Client: The target is a bacterial toxin of the BrnT family, with this sequence: MELVFEWDPEKERENIEKHGVDFEAAERIFFDYCRMERYDDDSSEDEDRWQTMGEFDDVLFVVFTERGNAIRIISARIAEPFERRIYYGNSETHGWQRVNP

The starting binder is this nanobody: QVQLQESGGGLVQPGGSLRLSCTASESLDGIVYVGWYRQISGKERELVARIRITKGTADYSDSVKGRFTITRDNTKNTVYLQMNSLKRGDTAVYYCNAVQRLRRGDLDIWGQGTQVTVSS

Co-folded model of the target and the binder:
């Protein structure tokens, strides 16, 4: 099954203003074999939200939810240094799981 | 993977108190719930208390409300169950449980259990 992506163009514009990252770049990290993901309990209310980190030029930190068969991208930014250390395996996992272990 | 170690079980008289501890092998980041289940001899494992790690809110079974208190110390990766006013019916093996939510479903992580015996 092919991954299907969607997002709100208004949220993408706001994300570009805040973080300098567009959602097309965020989409690309979902094809990183080394991608990690984690449940976002703090941000989850009526629907489950997830955090993911993957590399496309830089390590990106992306928040998403699932809508049917689609991945809905909510926000994206460059990972912080401590998040990069987790991604590269240089610290405790902090609850992050590899998608492909 | 996170591993859980229980301690604090033992023998106590009715009306007495015990404090159980559950210590995780690493940070509780990514864990939704930590809680205690018990298995009374001849019965199914049942929820006693659980705490939502990010929010600190707790749920209790009706049989222990007002007598048991669950708390967390995230700096020590530890969850405590204070058990007061113990009754003979509280005799059971008590298991620590952690729930990690994954997209494929929740993963339950279990400790090995600690015996609590309430007897005169």
């Amino acid at each position: 099954m092919e991954l299907v992506f969607e997002w709100d163009p208004e949220k993408e514009r706001e994300n570009i203003e805040k973080h300098g990252v567009d959602f097309e770049a965020a989409e690309r990290i979902f094809f990183d074999y080394c991608r990690m993901e984690r449940y976002d309990d703090d941000s989850s209310e009526d629907e489950d939200r997830w955090q993911t980190m993957g590399e496309f030029d830089d390590v990106l930190f992306v928040v998403f939810t699932e809508r049917g068969n689609a991945i809905r991208i909510i926000s994206a930014r460059i990972a912080e240094p401590f998040e990069r250390r987790i991604y590269y395996g240089n610290s405790e996992t902090h609850g992050w799981q590899r998608v492909n272990p | 993977q996170v591993q859980l170690q229980e301690s604090g079980g033992g023998l106590v008289q009715p009306g007495g108190s015990l404090r159980l501890s559950c210590t995780a092998s690493e940070s509780l980041d990514g864990i939704v719930y930590v809680g205690w289940y018990r298995q009374i001899s001849g019965k199914e494992r049942e929820l006693v208390a659980r705490i939502r790690i990010t929010k600190g809110t707790a749920d209790y079974s009706d049989s222990v409300k007002g007598r048991f208190t669950i708390t967390r110390d995230n700096t020590k990766n530890t969850v405590y169950l204070q058990m007061n006013s113990l009754k003979r019916g509280d005799t059971a093996v008590y298991y620590c449980n952690a729930v990690q939510r994954l997209r494929r479903g929740d993963l339950d992580i279990w400790g090995q259990g600690t015996q609590v015996t309430v007897s005169s």

Where does it sit?

Consultant: On target strands carrying Glu37, Tyr39, Trp50 and Glu66, with helical Asp41 and Asp42 and a loop from Glu92 to Gln97 completing the site. Numbering is sequential along each chain, with no antibody scheme. All structures and outcomes here come from prediction, and no binding has been measured.

Client: The first step mutates the binder with R52A and R103S. Arg52 in CDR2 forms a salt bridge with target Asp41. Arg103 in CDR3 bridges to target Glu37 and Glu66 and lies against Trp50 and Phe64. Does the nanobody bind more or less avidly?

Consultant: Far less avidly, the prediction suggests. No reliable pose emerges. Losing both arginines' salt bridges is a plausible cause, though their shares can't be separated.

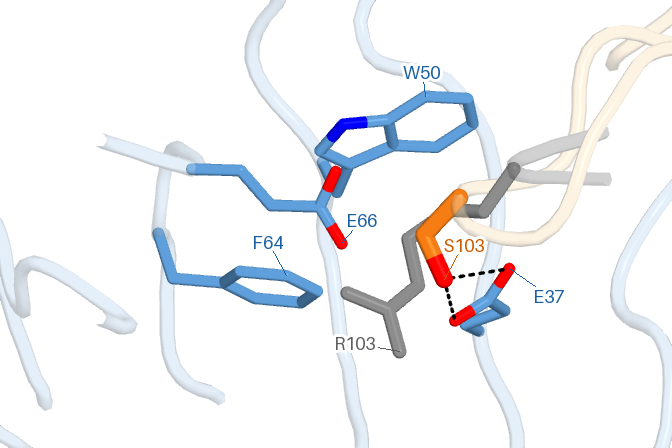
R103S beside target Glu37, Trp50, Phe64 and Glu66, with the old side chain gray, the new one orange and target residues blue. Throughout, dashed lines are the polar contacts of just the one model drawn; the discussion ignores those that don't recur across predictions.

Client: Asp29 in CDR1 hydrogen-bonds to target His94, and Leu102 in CDR3 rests on target Gln97. Do D29S and L102H leave affinity intact?

Consultant: No, predicted affinity drops sharply. Ser29 still touches His94 and makes a backbone hydrogen bond with target Gly95, while His102 hydrogen-bonds to Gln97. These contacts don't explain so large a loss.

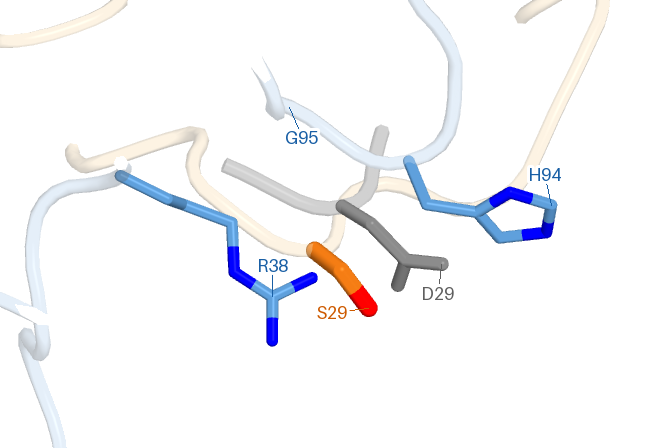
D29S with target Arg38, His94 and Gly95.

Client: Ser27 in CDR1 grazes target Glu92 and His94, and binder Arg103 has its two salt bridges. Is binding enhanced by S27T with R103M?

Consultant: No, it is predicted to diminish. Thr27 only brushes His94. Met103 lies against target Glu37, Trp50 and Glu66 but cannot form salt bridges, so the missing charge probably matters.

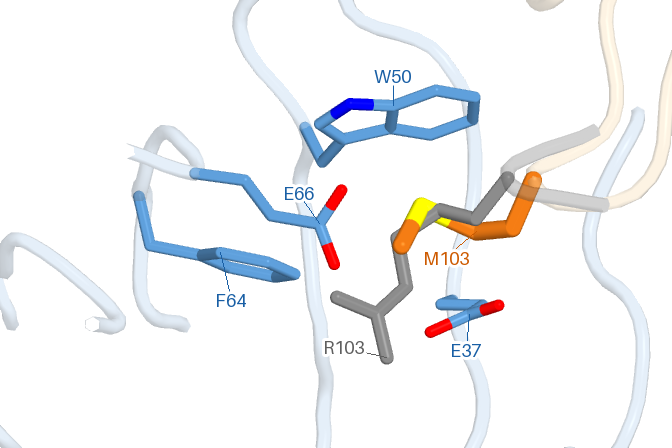
R103M with target Glu37, Trp50, Phe64 and Glu66.

Client: In CDR3, Arg101 leans on target Tyr39 and Leu102 on target Gln97. After R101E and L102D, is binding more or less avid?

Consultant: Much less avid in the model, with no dependable pose. The likely trouble is that two new carboxylates face an already acidic surface.

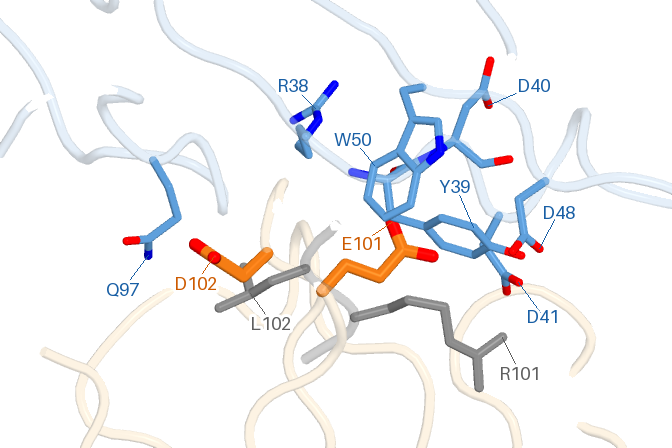
R101E and L102D laid onto the earlier design's pose, with target Arg38, Tyr39, Asp40, Asp41, Asp48, Trp50 and Gln97.

Client: Glu26 in CDR1 hydrogen-bonds to target Thr93 and sits near the like-charged Glu92, while binder Asp29 bonds to target His94. Do E26W and D29G leave affinity intact?

Consultant: Predicted affinity actually increases, so this becomes the reference, the design that further steps build on. Trp26 lies against Thr93 and His94, Gly29 makes only glancing contacts, and binder Ser27 gains backbone and side-chain hydrogen bonds to His94. Less repulsion, a broad aromatic face and a more flexible backbone may all contribute.

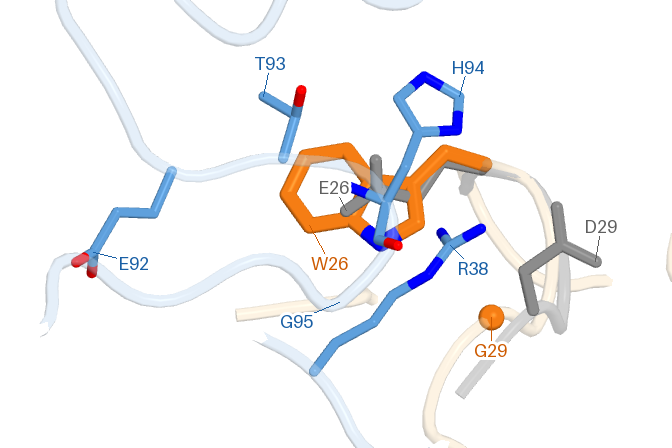
E26W and D29G, the old binder laid onto the new pose, with target Arg38, Glu92, Thr93, His94 and Gly95.

Client: Gly30 in CDR1 skims target Arg38 and Tyr39, and Arg104 in CDR3 just reaches target Gln97. Is binding enhanced by G30Y with R104K?

Consultant: No, computed binding is diminished. Tyr30 hydrogen-bonds to Arg38 and presses on target His94 and Gly95, while Lys104 has no lasting contact. Binder Ser27 loses its bonds to His94, perhaps because the ring crowds the loop.

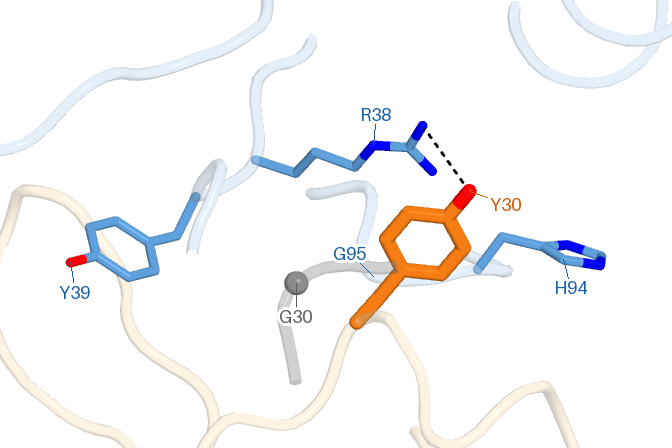
G30Y with target Arg38, Tyr39, His94 and Gly95.

Client: Ile31 in CDR1 lightly touches target Asp41, and binder Arg103 pairs with both glutamates. After I31G and R103K, does the nanobody bind more or less avidly?

Consultant: Far less avidly, by prediction, and its placement is uncertain. Lysine keeps the charge, so arginine's reach and flat guanidinium group may matter, or Ile31 may help shape CDR1.

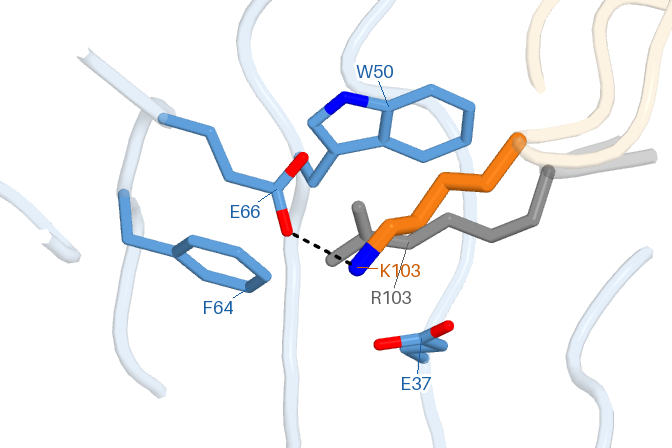
R103K with target Glu37, Trp50, Phe64 and Glu66.

Client: Thr54 in CDR2 hydrogen-bonds to target Asp41 and nestles against it and Asp42. Binder Arg104 grazes target Gln97. Do T54S and R104K leave affinity intact?

Consultant: Modelled affinity in fact rises, and both mutations join the reference. Ser54 keeps threonine's contacts without its methyl group, and Lys104 has no steady partner. The contacts don't reveal why this helps, or which mutation is responsible.

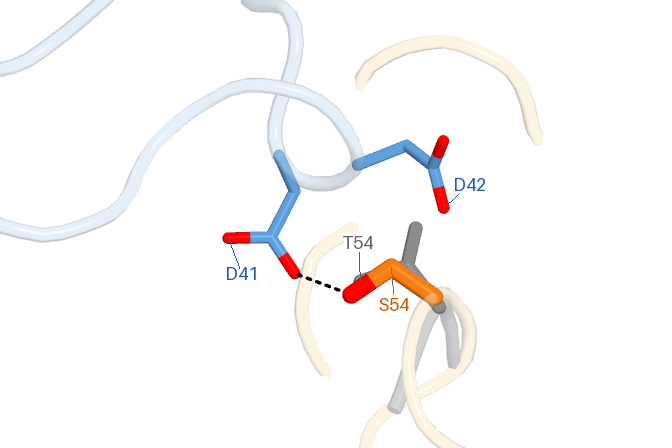
T54S with target Asp41 and Asp42.

Client: Binder Ser27 hydrogen-bonds to target His94, and Arg52 pairs with target Asp41. Does the S27Y, R52E variant enhance binding?

Consultant: No, predicted binding is greatly diminished. Tyr27 hardly reaches His94, Glu52 has no stable contact, and binder Ser54 loses Asp41. New salt bridges elsewhere don't compensate. Repulsion between Glu52 and Asp41 probably adds to the cost of the lost hydrogen bonds.

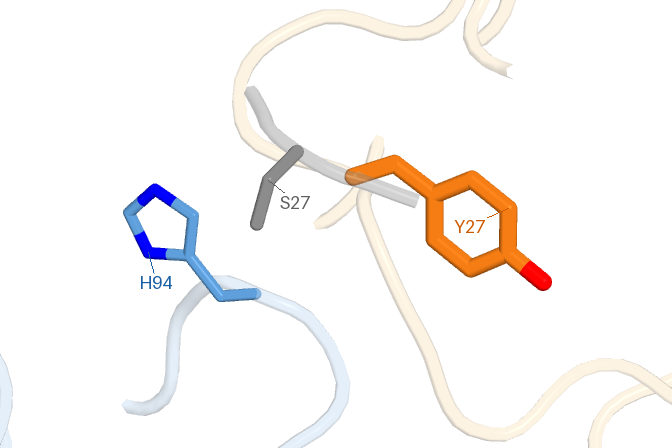
S27Y with target His94.

Client: Binder Gly29 brushes target Arg38, His94 and Gly95, while Arg103 holds the target's glutamates and Trp50. After G29Q and R103G, is binding more or less avid?

Consultant: Much less avid, the model indicates. Gln29 hydrogen-bonds to Arg38, but binder Ser27 loses its His94 bonds, and Gly103 has no side chain for salt bridges. Both loops seem to lose their grip.

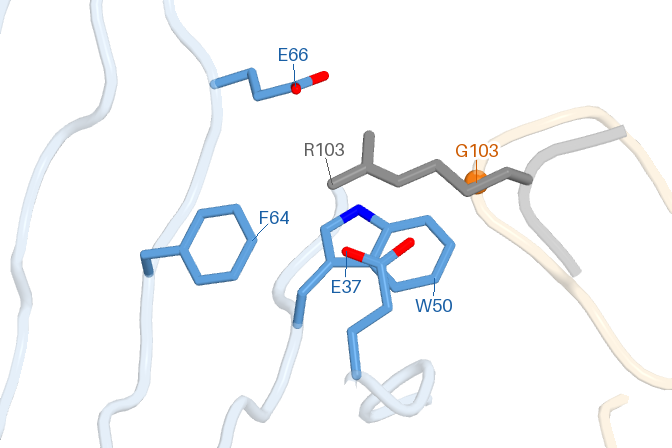
R103G with target Glu37, Trp50, Phe64 and Glu66.

Client: Binder Ser54 hydrogen-bonds to target Asp41, and Arg103 bridges target Glu37 and Glu66. Does affinity stay intact with S54G and R103A?

Consultant: No, expected affinity falls steeply, and no convincing pose remains. Presumably the cost comes from removing side chains that serve two separate acidic patches.

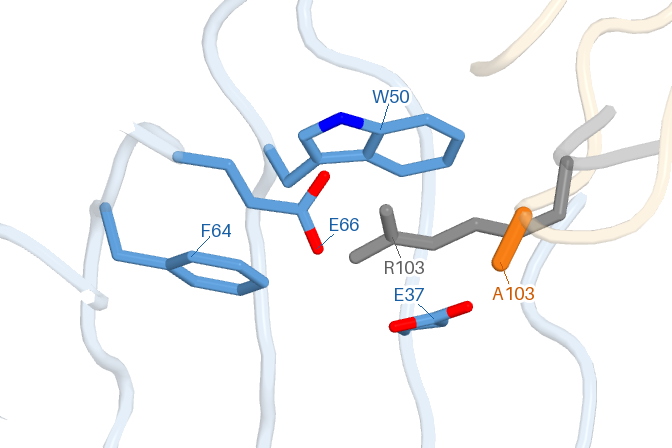
R103A with target Glu37, Trp50, Phe64 and Glu66.

Client: Binder Gly29 has only its light contacts, and Arg101 rests on target Tyr39. Is binding enhanced by G29A with R101K?

Consultant: No, it is predicted to weaken greatly. Lys101 keeps Tyr39 and adds a salt bridge to target Asp48. Ala29 meets target Arg38, but the bonds from binder Ser27 to His94 vanish. Even a methyl group at position 29 may disturb CDR1, although the lysine could share the blame.

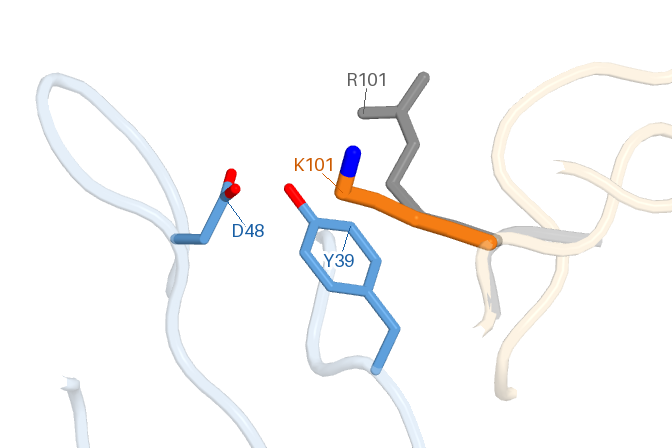
R101K with target Tyr39 and Asp48.

Client: Binder Ser54 sits against target Asp41 and Asp42, and Leu102 against target Gln97. After S54G and L102G, does the nanobody bind more or less avidly?

Consultant: Far less avidly, as computed. Gly54 bonds to Asp41 through its backbone, Gly102 scarcely touches the target, and binder Gln100 loses its hydrogen bond to the backbone of target Gly95. Two glycines probably mean poorer packing and looser loops.

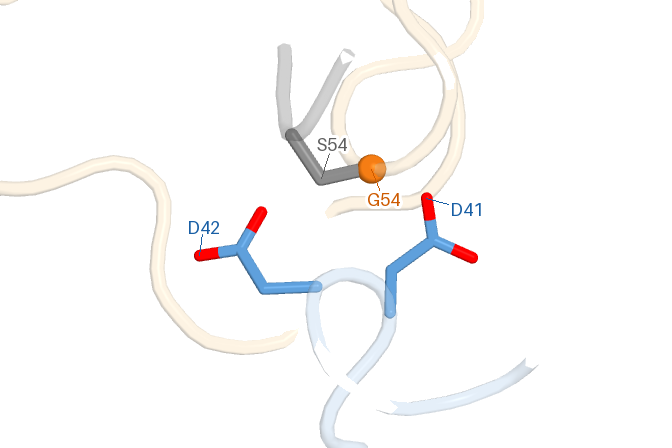
S54G with target Asp41 and Asp42.

Client: This step takes binder Gly29, which grazes target Arg38, and Arg103, with its glutamate partners. Do G29H and R103Y leave affinity intact?

Consultant: No, predicted affinity drops a long way. Tyr103 lies against target Glu37 and Trp50 and hydrogen-bonds to Glu66, but a neutral hydroxyl is probably a poor substitute for two salt bridges. His29 leans on Arg38, and binder Ser27 again loses its hydrogen bonds.

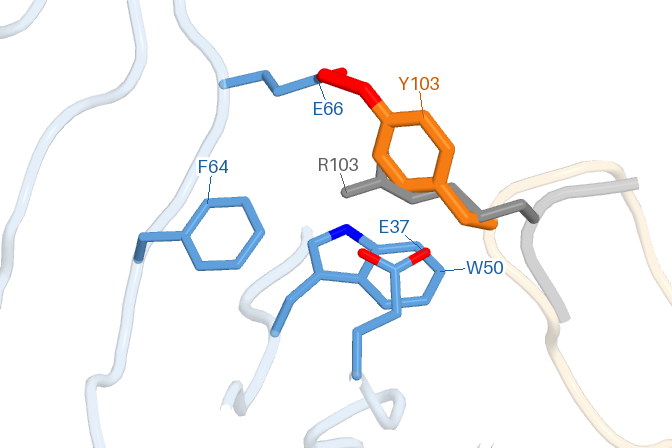
R103Y with target Glu37, Trp50, Phe64 and Glu66.

Client: Binder Arg52 pairs with target Asp41, and Arg101 lies on target Tyr39. Is binding enhanced by R52K with R101W?

Consultant: No, modelled binding is much diminished, with no trustworthy pose to interpret. Lysine might reach Asp41 poorly, or tryptophan might be too bulky beside Tyr39.

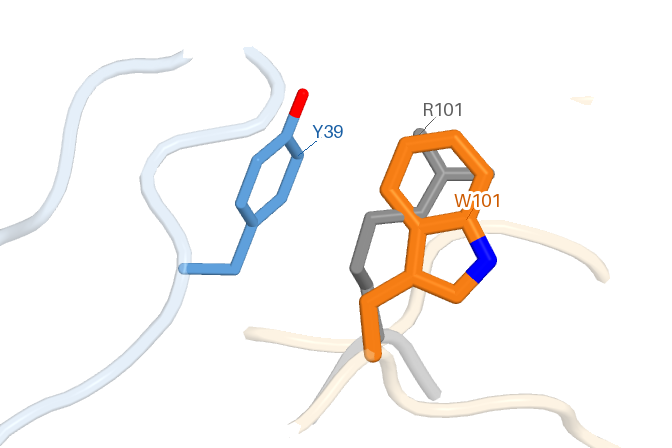
R101W with target Tyr39.

Client: Binder Trp26 covers target Thr93 and His94, while Gly29 skims that loop and target Arg38. After W26E and G29A, is binding more or less avid?

Consultant: Much less avid, according to the prediction. Glu26 still touches Thr93 and His94 and bonds to the His94 backbone, but it brings negative charge back toward the loop carrying target Glu92. Ala29 contacts Arg38, and binder Ser27's hydrogen bonds disappear. Either change could hurt.

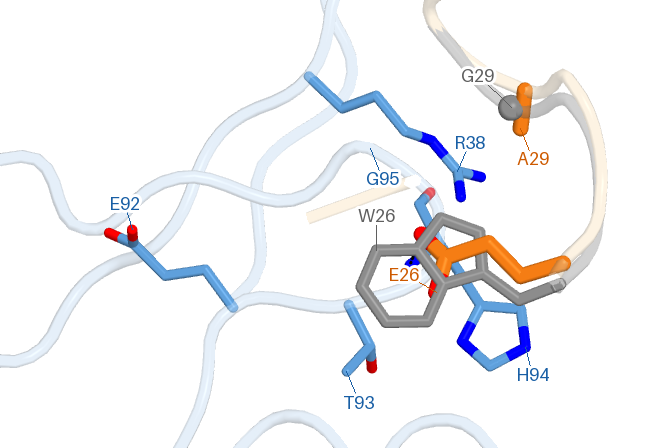
W26E and G29A with target Arg38, Glu92, Thr93, His94 and Gly95.

Client: With binder Trp26 on target Thr93 and His94, and Leu102 on target Gln97, do W26T and L102I leave affinity intact?

Consultant: No, computed affinity falls sharply. Thr26 touches His94 and bonds to its backbone but gives up the packing against Thr93, and Ile102 only grazes Gln97 and target Trp50. These side chains, both branched near the backbone, seem to fill their places less well.

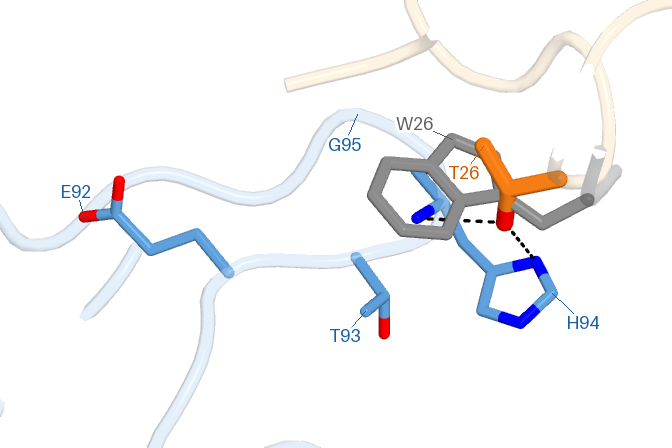
W26T with target Glu92, Thr93, His94 and Gly95.

Client: Binder Arg52 and Arg103 supply the salt bridges to target Asp41, Glu37 and Glu66. Does the R52I, R103M variant enhance binding?

Consultant: No, binding is expected to be far weaker. Ile52 finds no steady partner, and binder Ser27 loses its hydrogen bonds. Met103 fits against both glutamates and target Trp50 and Phe64, which suggests that packing cannot replace charge pairing here.

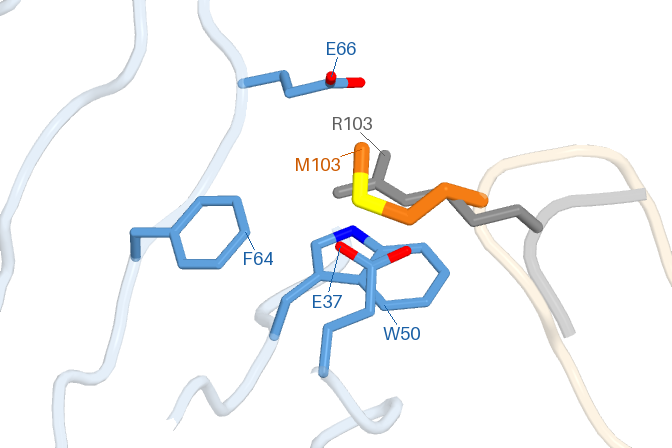
R103M with target Glu37, Trp50, Phe64 and Glu66.

Client: Binder Gly29 and Gly30 both brush target Arg38, with Gly30 also near target Tyr39. After G29W and G30L, does the nanobody bind more or less avidly?

Consultant: Far less avidly in the prediction, which settles on no clear pose. This stretch of CDR1 may lack room for large side chains, or need backbone angles that glycine adopts most easily.

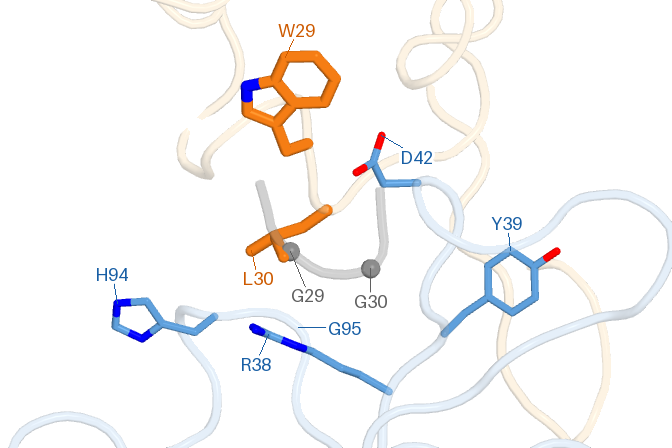
G30L and G29W with target Arg38, Tyr39, Asp42, His94 and Gly95.

Client: Which design comes out best?

Consultant: The reference carrying E26W, D29G, T54S and R104K. It is predicted to bind far better than the start, with a confidently modelled interface. Its sequence is: QVQLQESGGGLVQPGGSLRLSCTASWSLGGIVYVGWYRQISGKERELVARIRISKGTADYSDSVKGRFTITRDNTKNTVYLQMNSLKRGDTAVYYCNAVQRLRKGDLDIWGQGTQVTVSS

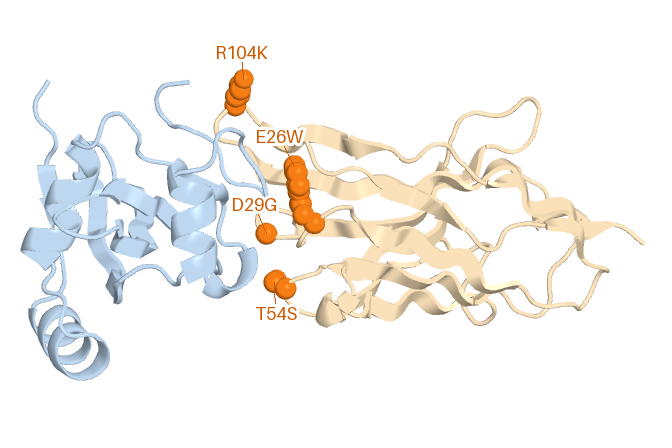
The whole final complex, target pale blue and binder pale orange, with side chains that differ from the start as orange spheres.

Client: So what does this target want from a binder?

Consultant: The predictions favor arginines facing its acidic patches: binder Arg103 against target Glu37, Glu66 and Trp50, and binder Arg52 against target Asp41, supported by the small hydroxyl side chain of Ser54. In CDR3, they favor keeping Arg101 on target Tyr39, Leu102 on target Gln97 and Gln100 bonded to target Gly95. In CDR1, they favor a broad aromatic at 26, serine at 27 to hydrogen-bond with target His94, and glycines at 29 and 30.

Because the mutations come in pairs, each position's role is an inference. Still, the predictions argue against replacing the interface arginines, adding acidic residues, trimming the packing side chains, or filling the glycine positions, even when doing so creates a new contact.